The target was the UPF0125 protein TMS3_0107865 from Pseudomonadota.

Target sequence: MDSKNIVVEVVYALADKQKLLRLILPYGTTVRQAAEQSGMAAHFPDLDLSTCPLGIFGKAVAKPQERVLEDGERVEIYRPLIADPKEVRKQRAARAAQAKADAEGT

Starting nanobody, numbered sequentially along the chain: QVQLVESGGALVQPGGSLRLSCAASGRTSSIVAMRWYRQAPGKEREWVAYINRNSGKILYEDSVKGRFTISRDDARNTVYLQMNSLKPEDTAVYYCAAIAARGRYADEYWGQGTQVTVSS

Here is the predicted structure of the unmutated complex.
């Protein structure tokens, strides 16, 4: 009997935090679909799984919405193309300011 | 709730061969795939080989392709790693891991490891 499912991993890492999710997905699932269906957004709410860059085994995937996963592969979620350190600090500052405002009841 | 026991590690000379075994027990019906990893002193653990229990799909890390062969014996719930043309760089603790289904996710269970030493 042919297996209809694949076993894959989806990983996302920041400098000091990483999460690996191991999934059982249908045959035919694409790299983009695996990232979107992984549940990774619950662990990283700021991550946009519909647009983030994706790779397999250290190599970026040019068309993740078309690349069909194979059993045993690891999907790597890269940080968004906002690689400018000034932009990253600005995003963190904006989140911290919003969280502080929310906590103060404004 | 899956237990794994590796065996077969030994001291061998360069160019030699070993066969490692990994016996699984417990809730083995949930196992969907098995992996071998290794960890050399002072290095991070790296994957070595993978086998899907249902499809039989096999993958190898590039540095062991052509030298190592993963296989299975489903009646014994055992996975093997045949290691040929061994090099000093293959010296490591070898770990077996079972990937066990839990709904649409899977958990990974590890054995205690078996030491392989390749030295003159």
């Amino acid at each position: 009997m042919d297996s209809k499912n694949i076993v894959v991993e989806v990983v996302y890492a920041l400098a000091d935090k990483q999460k690996l999710l191991r999934l059982i997905l249908p045959y035919g699932t694409t790299v983009r679909q695996a990232a979107e269906q992984s549940g990774m957004a619950a662990h990283f709410p700021d991550l946009d799984l519909s647009t983030c860059p994706l790779g397999i085994f250290g190599k970026a995937v040019a068309k993740p919405q078309e690349r069909v996963l194979e059993d045993g592969e690891r999907v790597e979620i890269y940080r968004p193309l906002i690689a400018d350190p000034k932009e990253v600090r600005k995003q963190r500052a904006a989140r911290a300011a919003q969280a502080k405002a929310d906590a103060e009841g404004t | 709730q899956v237990q794994l026991v590796e065996s077969g590690g030994a001291l061998v000379q360069p160019g030699g061969s070993l066969r490692l075994s990994c016996a699984a027990s417990g809730r083995t019906s949930s196992i969907v795939a098995m992996r071998w990893y290794r960890q050399a002193p002072g290095k991070e653990r790296e994957w070595v080989a993978y086998i899907n229990r249902n499809s039989g799909k096999i993958l190898y890390e590039d540095s062991v392709k052509g030298r190592f062969t993963i296989s299975r014996d489903d009646a014994r719930n055992t996975v093997y790693l045949q290691m040929n043309s061994l090099k000093p760089e293959d010296t490591a603790v070898y770990y077996c891991a079972a990937i066990a289904a839990r709904g649409r996710y899977a958990d990974e269970y590890w054995g205690q490891g078996t030491q392989v030493t390749v030295s003159s």

All structures and binding outcomes described here were computed, and none was measured.

## Mutant 1: N54Y, R104Y, A106D

With N54Y, R104Y and A106D, the nanobody ranked far worse than the template (the best design so far, here the starting one). In the template's CDR3, R104 and A106 formed backbone-to-backbone hydrogen bonds with target I24 and R22, respectively, and R104 also bonded to the backbone of target Q37. N54 in CDR2 only grazed target S3. The mutant could not be placed reliably on the target, so its contacts were unknown.

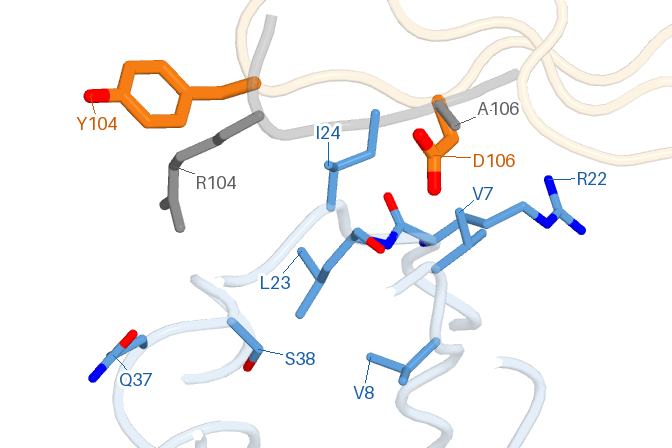
R104Y and A106D are overlaid on the template's pose near target R22, I24 and Q37, with old side chains gray, new ones orange and target residues blue. Only one of the repeated predictions is pictured each time, with dashes for its possible hydrogen bonds; a bond that most other predictions lack is treated as absent in the text.

## Mutant 2: Y50L, N52L, Y105F

Together, Y50L, N52L and Y105F were predicted to diminish binding sharply. Y50 and N52 in CDR2 had hydrogen-bonded to target D71, and Y105 in CDR3 to the backbone of target S38. None of the new side chains could form hydrogen bonds, a plausible reason why no dependable binding mode emerged.

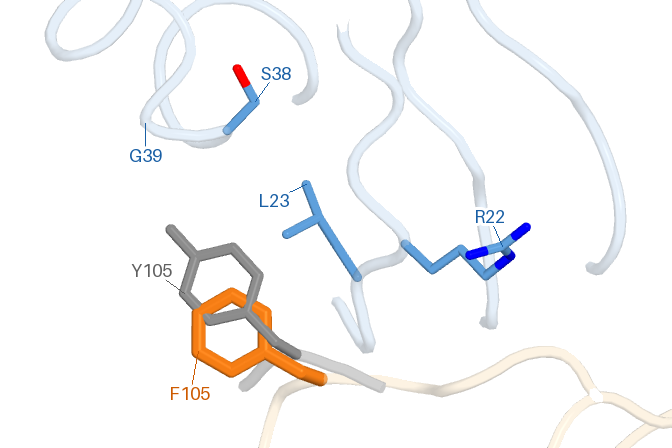
Y105F is shown beside target L23 and S38.

## Mutant 3: L59V

The CDR2 substitution L59V left predicted binding about the same. Leucine had rested against target G72, whereas the shorter valine only brushed target D71. The G72 contact therefore seemed to contribute little in this setting. The template kept its leucine.

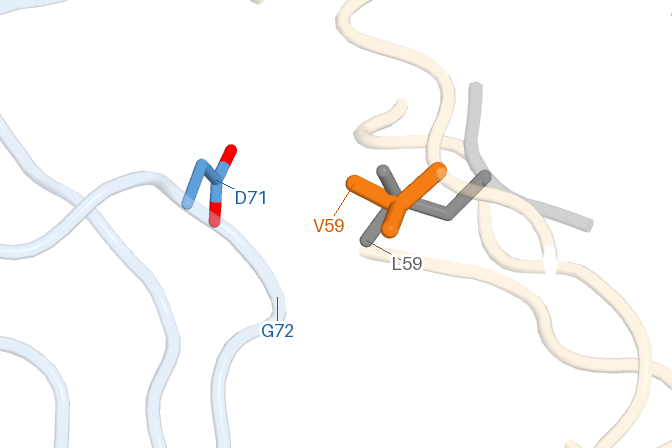
L59V appears with target D71 and G72.

## Mutant 4: Y50F, A101M, R104G

Predicted binding was much weaker with Y50F, A101M and R104G. Phenylalanine lacked the hydroxyl that Y50 could offer target D71, and glycine may have loosened the CDR3 backbone where it paired with target I24. Methionine added bulk where A101 had just reached I24. The modelled complex was too uncertain to separate these effects.

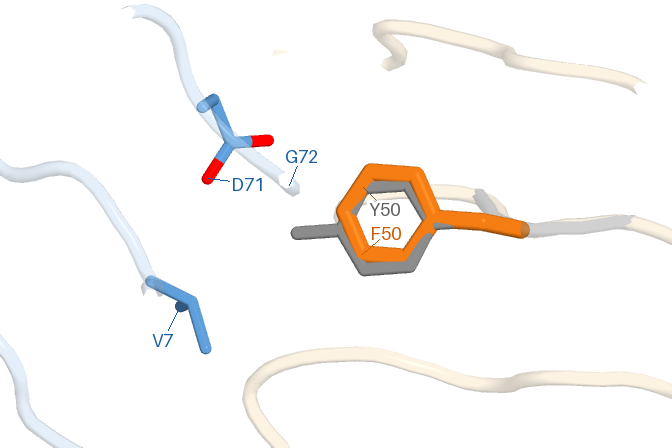
Y50F is laid onto the template's pose near target V7, D71 and G72.

## Mutant 5: A106H

A106H alone was predicted to impair binding severely. This CDR3 alanine had sat against target R22 while their backbones shared a hydrogen bond. No trustworthy placement was found for the mutant, but the imidazole ring may have been too large to let the two backbones approach so closely.

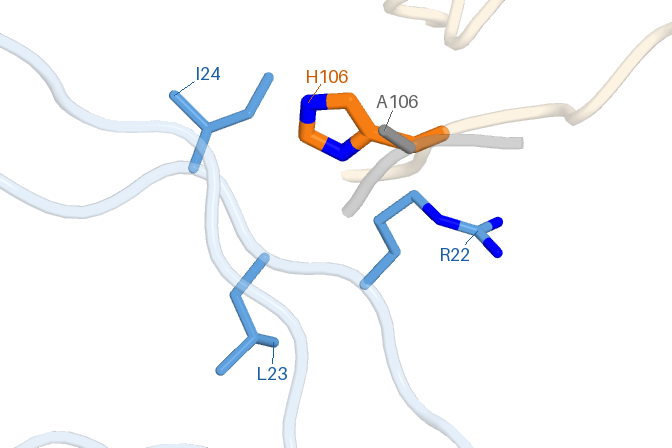
A106H is superimposed on the template's pose beside target R22, L23 and I24.

## Mutant 6: N52S, L59F, I99L

The mutant carrying N52S, L59F and I99L ranked worse. In the template, N52 bonded to target D71, L59 lay against target G72, and I99 in CDR3 contacted target V7 and R22. Serine may have been too short to reach D71, although the new contacts were unresolved and either hydrophobic substitution could have contributed.

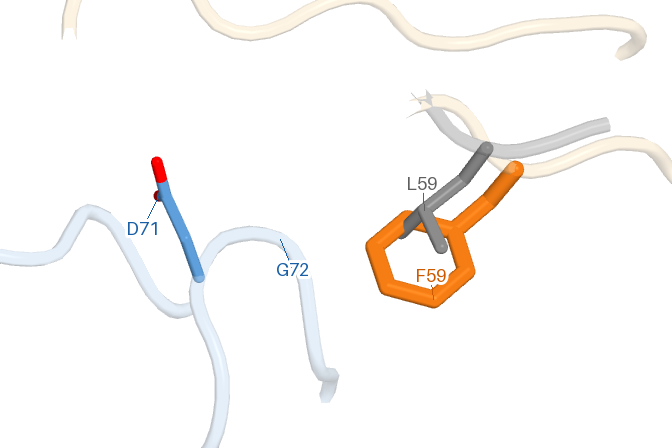
L59F is drawn with target D71 and G72.

## Mutant 7: Y105I

With Y105I in CDR3, the nanobody was predicted to bind more weakly. Tyrosine had done two jobs, leaning on target L23 and hydrogen-bonding to the backbone of target S38. Isoleucine offered neither a ring nor a hydroxyl, and the mutant's position on the target was uncertain. Hydrophobic character alone appeared insufficient here.

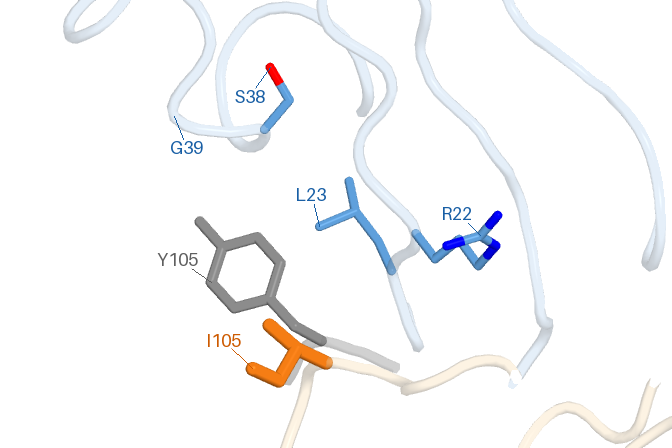
Y105I is shown among target R22, L23, S38 and G39.

## Mutant 8: Y105T

Y105T also ranked worse than the template. Threonine had a hydroxyl, but on a side chain probably too short to serve both target L23 and S38, and it gave no reliable complex. Taken with Y105I, this suggested that the site favored the length and flat ring of tyrosine.

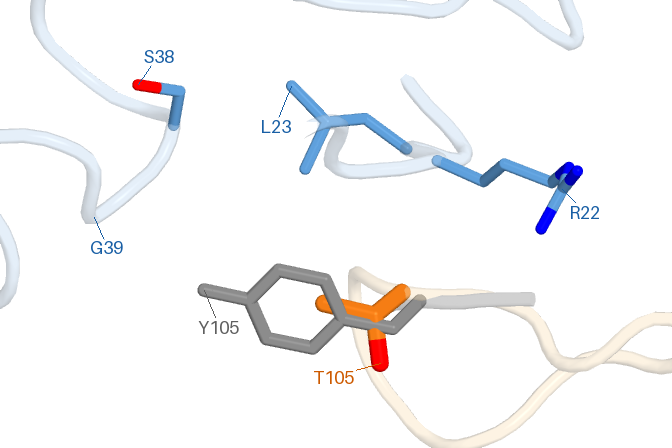
Y105T appears next to target L23 and S38.

## Mutant 9: L59A, I99D, A106D

Combining L59A, I99D and A106D made predicted binding far weaker. The original side chains had supplied nonpolar contacts: L59 with target G72, I99 with target V7 and R22, and A106 with R22. Although aspartate can pair with arginine, no convincing complex formed. Crowding at position 106 was one possibility, given A106H, but the three effects could not be separated.

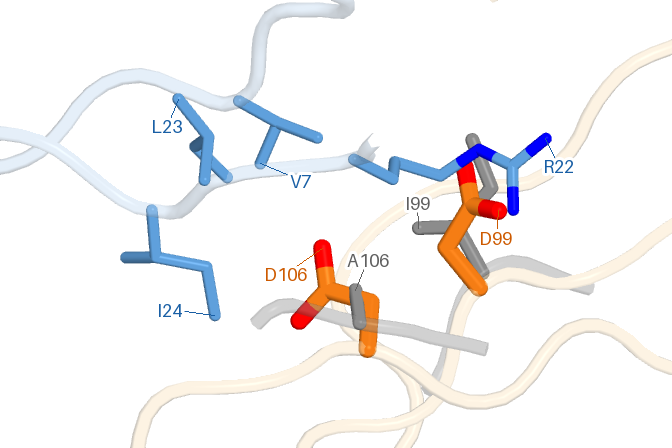
A106D and I99D are overlaid on the template's pose near target V7 and R22.

## Mutant 10: V32F, R35H, A101I

V32F, R35H and A101I were together predicted to diminish binding greatly. In CDR1, V32 had contacted target V7, and R35 had formed a salt bridge with target E9 while lying near the like-charged target R22. Histidine, shorter and mostly neutral, probably could not keep that bridge, and the larger residues at 32 and 101 may have crowded the interface. There was no dependable structure in which to check either idea.

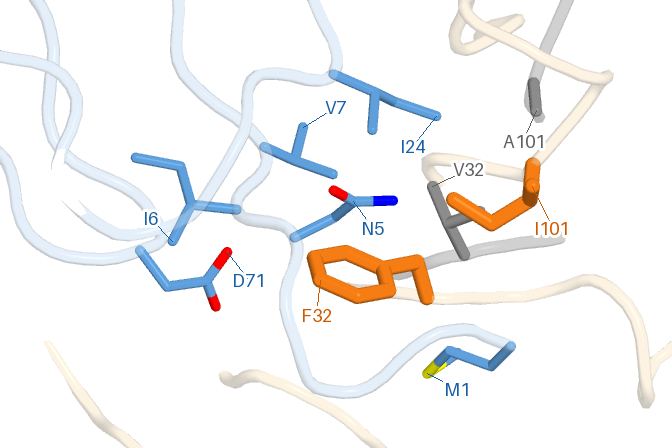
V32F and A101I are shown with target residues including V7 and I24.

## Mutant 11: K57S, D107S, E108D

The substitutions K57S, D107S and E108D gave a mutant that ranked far worse. The template had salt bridges from K57 in CDR2 to target E70 and from E108 in CDR3 to target R22, which D107 only skimmed. Serine removed the charge needed for the first bridge, and the shorter aspartate may have strained the second. The mutant's own contacts remained undetermined.

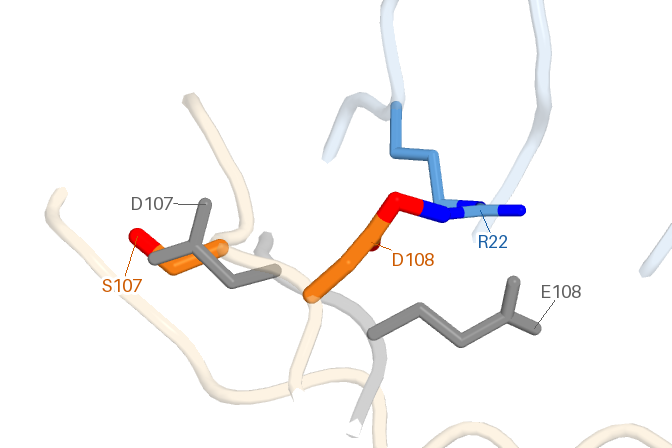
E108D and D107S are drawn beside target R22.

## Mutant 12: N52Q, R104E, Y105A

A nanobody with N52Q, R104E and Y105A was predicted to bind much more weakly. Alanine removed the side chain that had reached target L23 and S38, a likely cost given the single substitutions at 105. Lengthening the amide beside target D71 and reversing the charge near target Q37 may have added to it, but the mutant could not be positioned with any certainty.

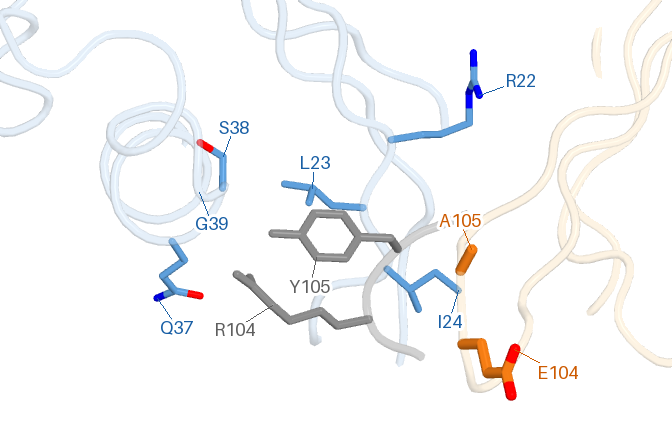
R104E and Y105A are laid onto the template's pose near target L23, I24, Q37 and S38.

## Mutant 13: K57T, D107W, E108H

K57T, D107W and E108H were jointly predicted to impair binding heavily. As in mutant 11, the nanobody residues bridging to target E70 and R22 were both replaced, and no clear binding mode remained. Losing the negative charges near R22 may have mattered, as may the bulky tryptophan.

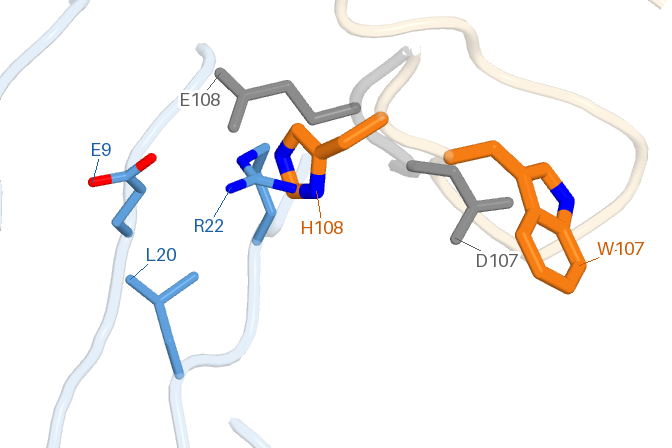
E108H and D107W are superimposed on the template's pose with target E9, L20 and R22.

## Mutant 14: K57H, I58T, R104K

The combination of K57H, I58T and R104K was predicted to improve binding, and this mutant became the template. In CDR2, the K57 salt bridge gave way to a histidine that nestled against target E70 and D71, hydrogen-bonding to E70 and to the D71 backbone. T58 lightly touched E70, where I58 had made no lasting contact. In CDR3, K104 kept the backbone bond to target I24, though the bond to target Q37 was absent. The broader contacts of H57 offered a plausible explanation, but none of the three substitutions was tested alone.

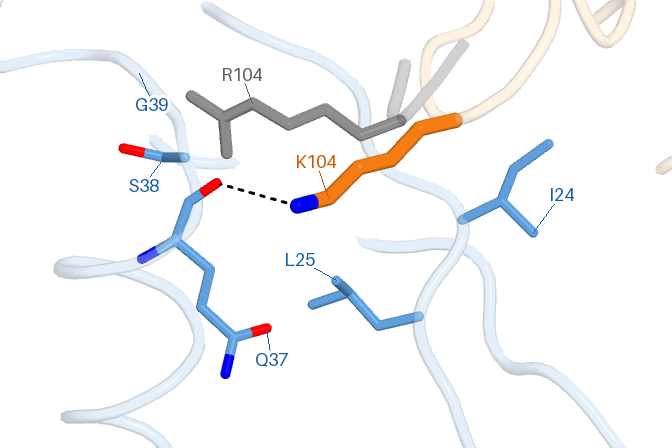
R104K is shown with target I24, Q37 and S38.

## Mutant 15: Y50I

On the new template, Y50I ranked far worse and was not kept. The CDR2 tyrosine had hydrogen-bonded to target D71 and lain across D71 and G72, whereas isoleucine made only a glancing contact with G72. Nanobody H57 also lost its bond to the D71 backbone, suggesting that Y50 helped hold its CDR2 neighbors against this target loop.

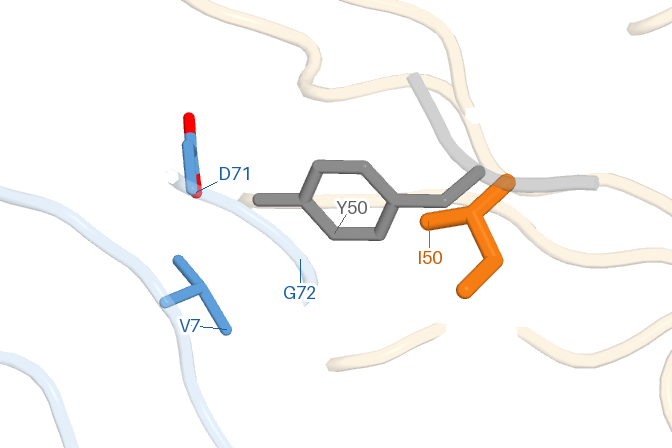
Y50I appears with target V7, D71 and G72.

## Mutant 16: I99E

I99E in CDR3 was predicted to boost binding and was carried forward. In this template, I99 made only marginal contact with target V7 and R22. Glutamate lay against R22 and formed a salt bridge with it, while nanobody A33 gained a contact with V7. These gains apparently outweighed the repulsion expected from the nearby target E9. The aspartate tried here in mutant 9 was shorter and came with two other substitutions, so it had not been a clean test of negative charge.

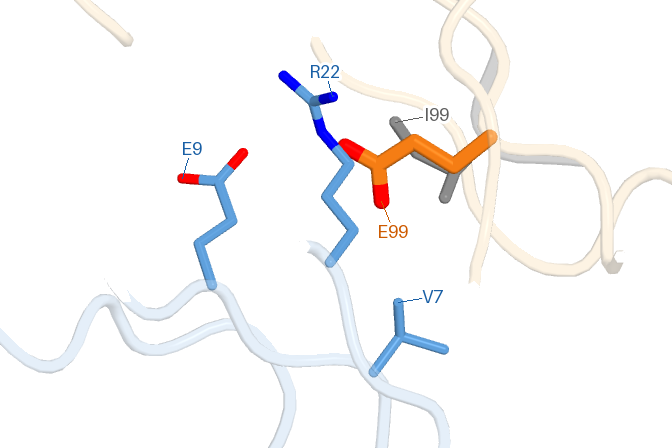
I99E is drawn with target V7, E9 and R22.

## The best design and what the predictions favored

Mutant 16, carrying K57H, I58T, I99E and R104K, was the best of the series. It ranked far better than the starting nanobody, and its interface was predicted with moderate confidence.

Final sequence: QVQLVESGGALVQPGGSLRLSCAASGRTSSIVAMRWYRQAPGKEREWVAYINRNSGHTLYEDSVKGRFTISRDDARNTVYLQMNSLKPEDTAVYYCAAEAARGKYADEYWGQGTQVTVSS

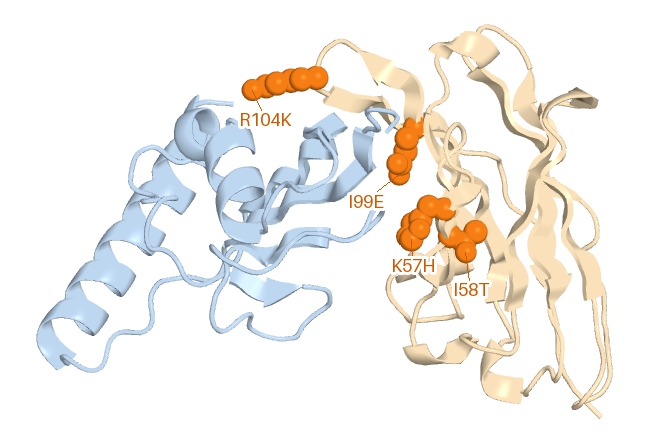
The final complex is shown with the target pale blue, the nanobody pale orange and the side chains that differ from the start as orange spheres.

At the target's E70 to G72 loop, the predictions favored CDR2 side chains that combined close contact with hydrogen bonding. The evidence was clearest for Y50, while N52 and H57 were assessed only alongside other substitutions. Position 59 accepted leucine or valine.

Along the target's R22 to I24 strand, they favored backbone pairing from CDR3 positions 104 and 106, with a small alanine at 106 and a tyrosine at 105 reaching target L23 and S38. Both arginine and lysine supported the pairing at 104, and in the final model K104 also bonded to the backbone of target Q37.

Around target E9 and R22, they favored long, complementary charged side chains: nanobody R35 facing E9, and E99 and E108 facing R22. Nearby, the nanobody's small nonpolar V32 and A33 covered target V7.

The changes to avoid, according to the single substitutions, were a bulky residue at 106 and a smaller, nonaromatic one at 50 or 105. Combinations that disturbed the R35 or E108 salt bridges were also predicted to impair binding greatly.